Side-chain edits in an antibody Fv against a winged helix-turn-helix regulator

An aspartate on a helix marked the site, with hydrophobic residues to one side and a cluster of lysine and arginines to the other. The target was a winged helix-turn-helix transcriptional regulator from a Chloroflexota bacterium, possibly a single domain of it. All structures and binding effects were computed from predicted interfaces, and none was measured.

Target sequence: MPVATPDDIFTAIAHPVRRSLLDTLAAGAQPVNKLARRYHMSRPAISQHLRVLLDAGLVEGHRDGRTNSYVLRPDGLVQVHDWLDKYEELWHERLGRLGRYLDRAATRPKRRK

Starting Fv: VH: EVQLVESGGGLIQPGGSLRLSCAASGLPFFLSVMSWVRQAPGKGLEWVSVIGVQGRTSYADSVKGRFTISRDNSKNTLYLQMNSLRAEDTAVYYCARYNIPDDSWGQGTLVTVSS VL: DIQMTQSPSSLSASVGDRVTITCQASQDIIDYLNWYQQKPGKAPKLLIYDASNLATGVPSRFSGSGSGTDFTFTISSLQPEDIATYYCQQTLYWIFTFGQGTRLEIK

The two are predicted to dock like this:
């Protein structure tokens, strides 16, 4: 079975509705029909968003009779968290380089004779 | 065992600033929706702010523009930066994990704003 | 903002009585309403979530019902340890508004 890539995960969370769904589902499991009401969307429309999150490994479905509920999948967000930590480290290094470059540029007299 | 421990409360003059911290243990902090709730002495609960798992925030109108919620997942710590404090901000401030079917709360830290 | 109006503000009842507290939202909140208990000097504790579901470890004498704008919290047979203040909270749309609370006392 294919493992979701970082690009798949970031594509999944790029949409504001899907980010809101993740926070809602982080606080507890929710049935699809109730999510449809909460987001003022048709059941097919909310199910498409949930499908994108499911395929990215960020949520999982649970069946209880005729009720389909979704809940946050911890393993999916671990990947996002780890990637963001690594990105922050790289970004801090690059901001440091830029700061030193700008400091050198600001202290050099370029138009003096 | 789940623990949420608030700190940083104290006495401050109007217009001042304080930063509250909430150290979390025994829960999956980076997967948790976290909030601040306050209670003025002898009064009811008032929701202050919430922060989601990706850093999405919301604030009560009474604190919007003055308070900032933030989280540091590497330290399992929730923060509330409180600026431009007013007498009506005097309260016990609780850190809470919003979760169903079971929630978690700290024991609170007292903030007193008076001359 | 969604406003939550809780009734009554205070209530006295005897052990064994059925106690009812109501909460009204200023707009439709589906069933996104929780009930909390706060005993004197303690942090609040979740009792009921999403209008009618018992939180973990909560005794079955506590119950909730309602949807839309009108919600009810019931203690079927009041016990001495139920002395507390009770709060409703709406959780729709990333805003977590509490009602003003109901103080429950034993006669």
């Amino acid at each position: 079975m294919p493992v979701a890539t970082p690009d798949d995960i970031f594509t999944a969370i790029a949409h504001p509705v899907r980010r809101s769904l993740l926070d809602t589902l982080a606080a507890g499991a929710q049935p699809v029909n109730k999510l449809a009401r909460r987001y003022h969307m048709s059941r097919p429309a909310i199910s498409q968003h949930l499908r994108v999150l499911l395929d990215a490994g960020l949520v999982e479905g649970h069946r209880d009779g005729r009720t389909n509920s979704y809940v946050l999948r911890p393993d999916g967000l671990v990947q996002v968290h780890d990637w963001l930590d690594k990105y922050e480290e790289l970004w801090h290094e690059r901001l440091g380089r830029l700061g030193r470059y700008l400091d050198r540029a600001a202290t050099r007299p370029k138009r003096r004779k | 065992e789940v623990q949420l421990v608030e700190s940083g409360g104290g006495l401050i003059q109007p217009g001042g600033s304080l930063r509250l911290s909430c150290a979390a243990s025994g829960l999956p902090f980076f997967l948790s929706v976290m909030s601040w709730v306050r209670q003025a002495p002898g009064k009811g609960l008032e929701w202050v702010s919430v922060i989601g798992v990706q850093g999405r925030t919301s604030y009560a109108d009474s604190v919007k523009g003055r308070f900032t919620i933030s989280r540091d997942n590497s330290k399992n710590t929730l923060y509330l930066q409180m600026n431009s404090l007013r007498a009506e901000d005097t309260a016990v401030y609780y850190c809470a994990r919003y979760n169903i079917p079971d929630d978690s709360w700290g024991q609170g830290t007292l903030v007193t704003v008076s001359s | 903002d969604i406003q939550m109006t809780q009734s009554p503000s205070s209530l006295s009842a005897s052990v064994g009585d059925r106690v009812t507290i109501t909460c009204q939202a200023s707009q439709d909140i589906i069933d996104y309403l929780n009930w909390y208990q706060q005993k004197p000097g303690k942090a609040p504790k979740l009792l009921i979530y999403d209008a009618s579901n018992l939180a973990t470890g909560v005794p079955s004498r506590f119950s909730g019902s309602g949807s839309g704008t009108d919600f009810t919290f019931t203690i079927s047979s009041l016990q001495p340890e139920d002395i507390a203040t009770y709060y409703c909270q709406q959780t729709l749309y990333w805003i977590f508004t509490f009602g003003q609370g109901t103080r429950l006392e034993i006669k």

Numbering was sequential along each chain. Binder residues are labelled VH or VL, and unlabelled residues belong to the target. Each design was made from and compared with the reference, the best design up to that point, which was initially the starting Fv.

Design 1. Following VH F to I at position 30, VH Q to W at position 54 and VL D to Y at position 50, the complex was predicted to be less stable. VH W54 packed against I13, L22 and L77, but VH position 30 lost V78 and H81. The salt bridges from VL D50 to K34 and VH R56 to D23 also disappeared, and together these losses may have outweighed the new packing.

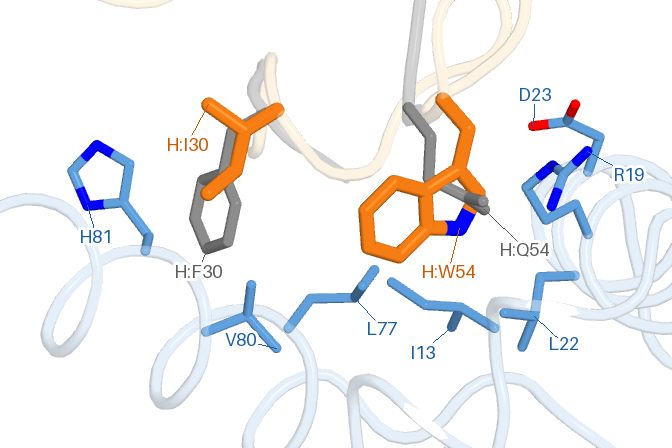
VH Q to W at position 54 and F to I at position 30 near I13, L22, L77 and H81, with old side chains gray, new ones orange and target residues blue. Only one of the repeated predictions is pictured each time, with dashes for its possible hydrogen bonds; a bond that most other predictions lack is treated as absent in the text.

Design 2. VH R to E at position 56, VL I to D at position 30 and VL S to T at position 52 greatly impaired predicted binding. No reliable pose emerged. VH R56 had paired with D23, which a glutamate might repel, and VL I30 had offered a nonpolar surface to R37 and R38.

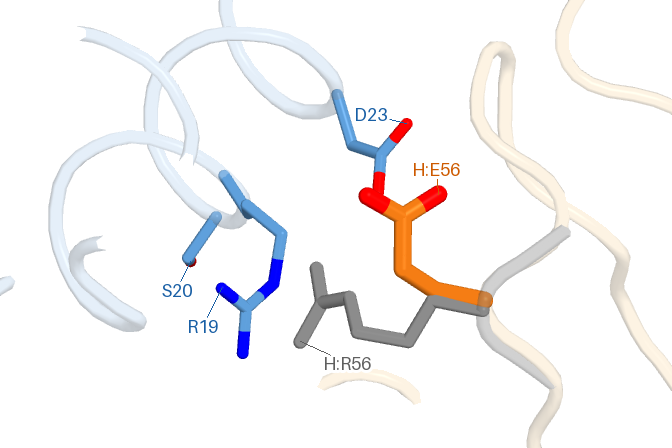
VH R to E at position 56, overlaid on the reference pose near R19, S20 and D23.

Design 3. With VH F to Y at position 30 and VH I to A at position 100, predicted binding moved sharply downward. The model could not place the binder with confidence. VH F30 had rested on V78 and H81, while VH I100 had touched G28 and made a backbone hydrogen bond with A27. These contacts did not explain so large a drop.

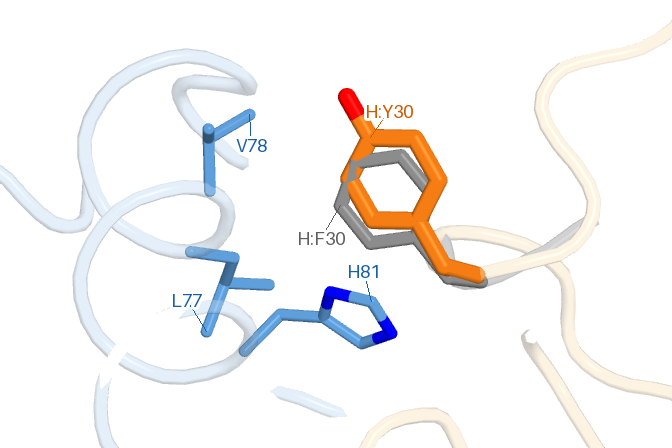
VH F to Y at position 30, overlaid on the reference pose near L77, V78 and H81.

Design 4. Under VH R to N at position 56, VH Y to E at position 98 and VL Y to H at position 93, the modelled interaction was strongly disfavoured. The pose was uncertain, and the cause could not be isolated. The replaced residues had paired with D23, packed against A27 and hydrogen-bonded to H40, respectively.

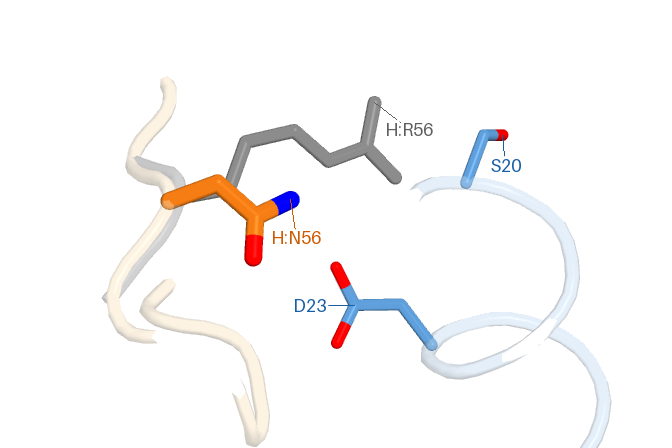
VH R to N at position 56, overlaid on the reference pose near S20 and D23.

Design 5. Bearing VH F to S at position 30 and VL Y to F at position 32, the binder was predicted to bind much less strongly. No dependable pose was found. Serine offered little to cover V78 and H81, and phenylalanine lacked the hydroxyl for the hydrogen bond from VL Y32 to Q30.

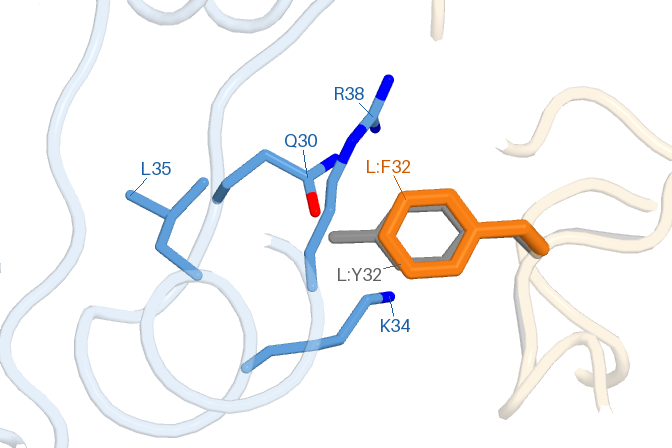
VL Y to F at position 32, overlaid on the reference pose near Q30, K34 and R38.

Design 6. According to the prediction, VH F to Y at position 30, VH V to L at position 53 and VH I to A at position 100 gave better binding than the reference. VH L53 kept the backbone hydrogen bond to D23 and reached A26. VH Y30 moved onto L77, and VH A100 retained the backbone bond with A27. Only the leucine distinguished this design from design 3, so it made the difference in this background, probably through its longer reach. This design became the reference.

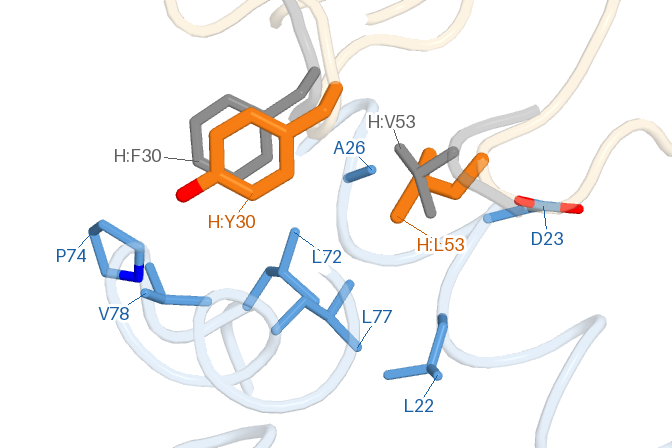
VH F to Y at position 30 and V to L at position 53 near D23, A26, L77 and V78.

Design 7. Following VH Y to D at position 30 and VL I to L at position 30, the predicted complex was far less stable. Its pose was unresolved. A carboxylate seemed a poor replacement for the ring against L77, although leucine might also have fitted K34, R37 and R38 less well than isoleucine had.

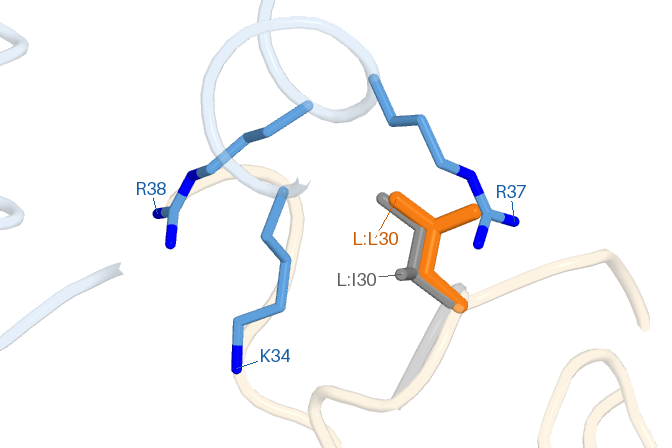
VL I to L at position 30, overlaid on the reference pose near K34, R37 and R38.

Design 8. VH Q to F at position 54 and VH S to T at position 58 improved predicted binding. The glutamine had packed only against R19, whereas VH F54 also covered I13 and L22. VH position 58 made no lasting contact before or after, so the added hydrophobic packing was the likelier cause. The gain came despite loss of the salt bridge from VH R56 to D23, and this design became the reference.

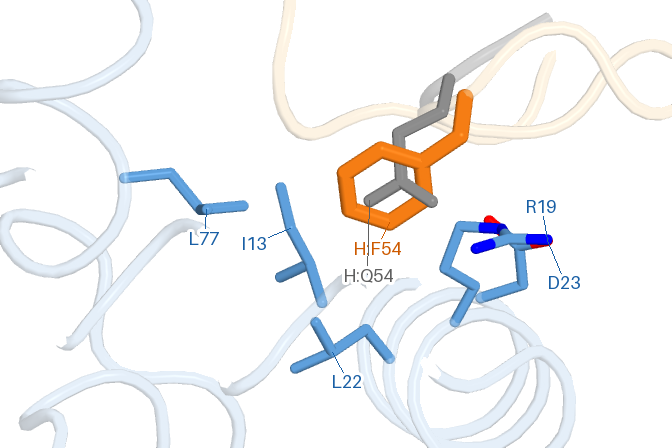
VH Q to F at position 54 near I13, R19 and L22.

Design 9. With VH R to G at position 56, VH P to N at position 101 and VL F to P at position 96, predicted binding moved in neither direction. Glycine gave up the arginine's hydrogen bond to S20, and the other edited positions had no stable target contact. VL Y93 gained a hydrogen bond to H40, while VL D50 lost one to Q30. The arginine appeared dispensable, but the reference was kept.

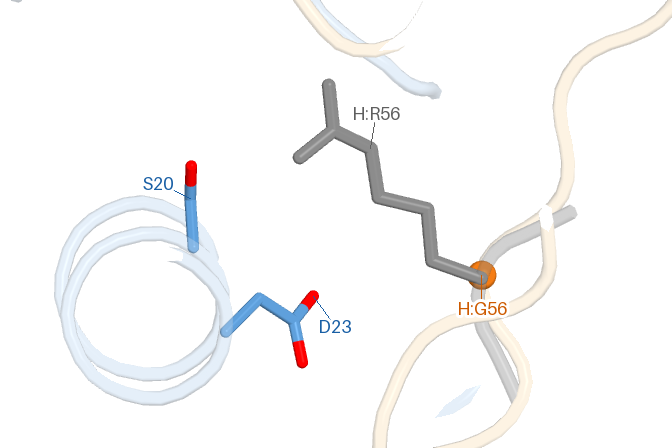
VH R to G at position 56 near S20 and D23.

Design 10. Under VH Y to K at position 30, VH V to A at position 33 and VH N to D at position 99, the modelled interaction was disfavoured. VH K30 formed salt bridges with D82 and D85 and kept H81, but lost L77 and V78. VH position 33 no longer reached D23, and VH position 99 still only grazed A26 and A27. The new charge pairs apparently did not repay the lost packing.

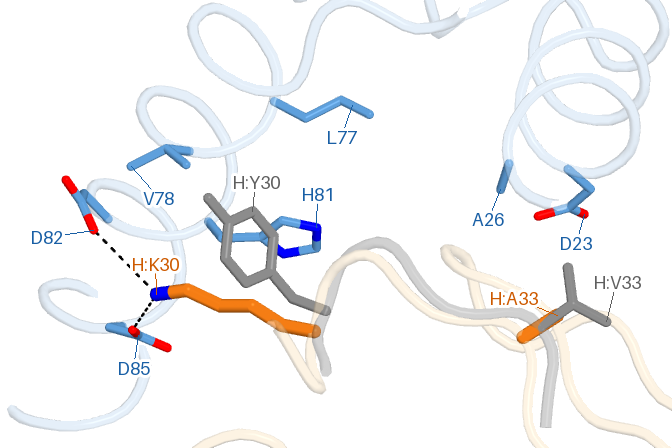
VH Y to K at position 30 and V to A at position 33 near D23, L77, H81, D82 and D85.

Design 11. Bearing VH L to K at position 53, VH Y to V at position 98 and VL D to N at position 50, the binder was expected to bind far less strongly. VH K53 gained a salt bridge with D23 but left A26, and the backbone bond from VH A100 to A27 was lost. Neutral VL N50 kept neither the salt bridge to K34 nor the hydrogen bond to Q30. Damage to both chains' contacts probably contributed.

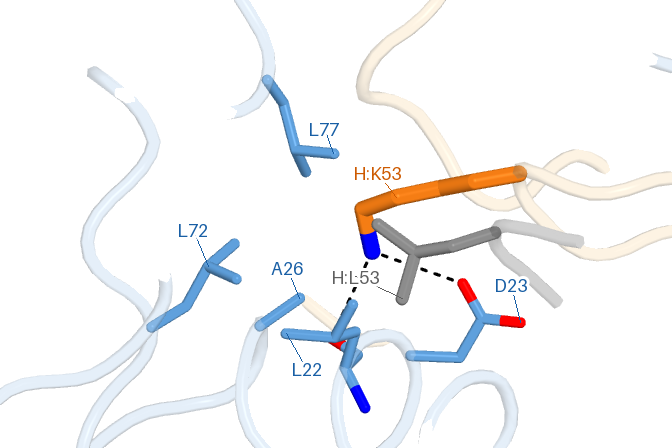
VH L to K at position 53 near L22, D23, A26 and L77.

Design 12. According to the prediction, VH Y to M at position 30, VH N to Y at position 99 and VH A to I at position 100 bound about as well as the reference. VH M30 held V78 and H81 but not L77, while VH Y99 and VH I100 added packing against A27 and G28. An aromatic ring thus seemed optional at VH position 30. The edits were not carried forward.

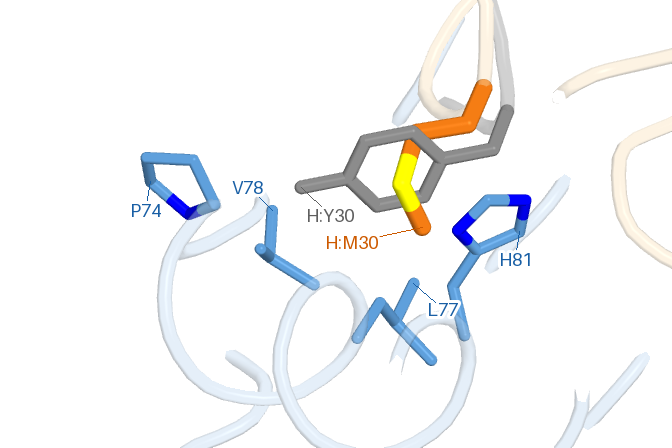
VH Y to M at position 30 near L77, V78 and H81.

Design 13. Following VH L to M at position 53, VH R to F at position 56 and VL D to I at position 31, the modelled complex was much less stable. The pose shifted. VH M53 reached L22 and L77 but left A26, and VH F56 lost the bond to S20. The salt bridge from VL D31 to K34 vanished, as did the packing of VL Y32 against that lysine, which may have loosened the VL side.

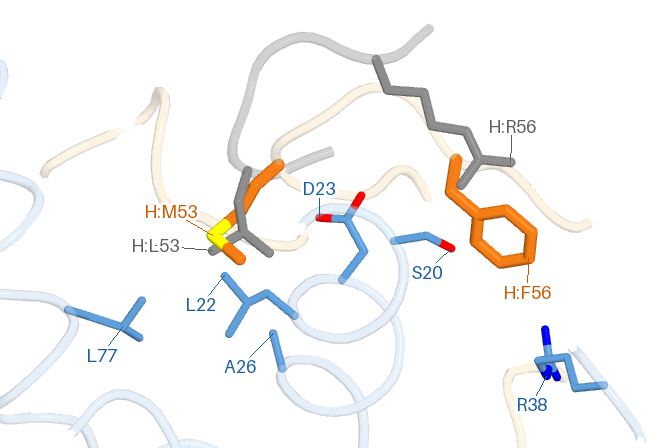
VH L to M at position 53 and R to F at position 56 near S20, L22, D23 and L77.

Design 14. VH F to I at position 29, VH R to G at position 56 and VL F to P at position 96 improved predicted binding. None of the new residues held a target contact, and the bond to S20 was lost. Elsewhere, VH L31 traded L72 for V78, VH Y30 left L77, VL Y93 bonded to H40 and VL W94 reached A27. Relative to design 9, this design added VH I29 and kept VH P101, so either or both may have helped indirectly by shaping the loops. It became the reference.

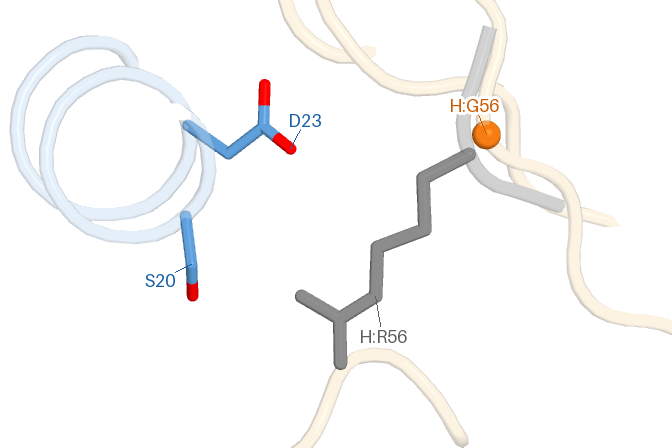
VH R to G at position 56 near S20 and D23.

Design 15. With VH L to E at position 31, VL D to I at position 31 and VL Y to R at position 93, predicted binding moved steeply downward. No trustworthy pose was obtained. The edits charged a position that had packed against P74, L77 and V78, removed an acidic partner of K34, and replaced the tyrosine bonded to H40. Any of these could have been responsible.

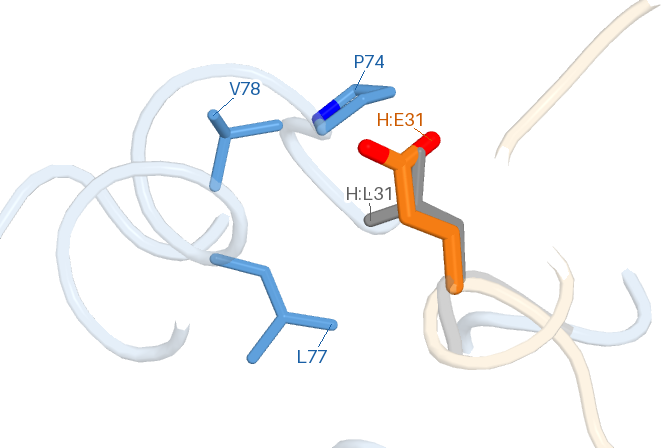
VH L to E at position 31, overlaid on the reference pose near P74, L77 and V78.

Design 16. Under VH F to Y at position 54, VL Y to F at position 32 and VL L to I at position 92, the modelled interaction was essentially unaffected. VH Y54 kept I13 and L22, exchanging R19 and L77 for V80. VL F32 lost Q30 but still packed against K34 and R38, and VL I92 added a backbone hydrogen bond to R38. The VL Y32 hydroxyl was therefore not essential here. The reference was kept.

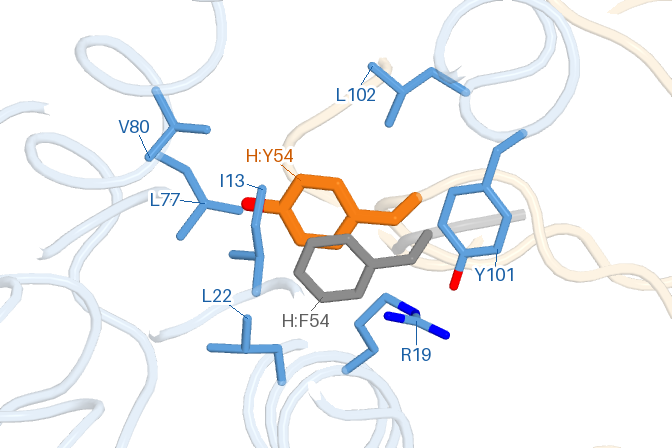
VH F to Y at position 54 near I13, L22, L77 and V80.

Design 14 was the best overall, with a confidently modelled interface and far better predicted binding than the start. It carried VH I29, Y30, L53, F54, G56, T58 and A100, together with VL P96.

Final Fv: VH: EVQLVESGGGLIQPGGSLRLSCAASGLPIYLSVMSWVRQAPGKGLEWVSVIGLFGGTTYADSVKGRFTISRDNSKNTLYLQMNSLRAEDTAVYYCARYNAPDDSWGQGTLVTVSS VL: DIQMTQSPSSLSASVGDRVTITCQASQDIIDYLNWYQQKPGKAPKLLIYDASNLATGVPSRFSGSGSGTDFTFTISSLQPEDIATYYCQQTLYWIPTFGQGTRLEIK

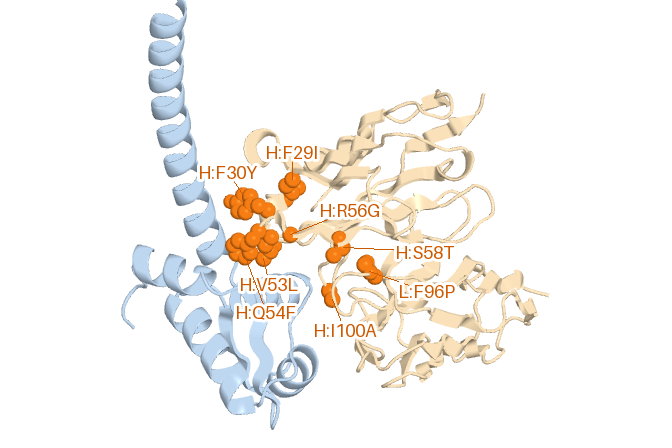
The final complex, with the target pale blue, the binder pale orange and side chains that differ from the start as orange spheres.

The predictions favoured hydrophobic VH side chains over the target's nonpolar surface: leucine at position 53 against L22, A26 and L77, an aromatic ring at position 54 against I13 and L22, leucine at position 31 against P74, L77 and V78, and a bulky uncharged residue at position 30 beside H81. Backbone hydrogen bonds from VH positions 53 and 100 held D23 and A27, and no salt bridge to D23 was needed. In VL, the favoured designs kept aspartates at positions 31 and 50 for K34, a ring at position 32 against K34 and R38, and isoleucine at position 30 and leucine or isoleucine at position 92 against the arginines. Although such edits were only tested in combination, the predictions argued against placing charge at VH positions 30, 31 or 53, even where it formed salt bridges, and against removing either acidic partner of K34.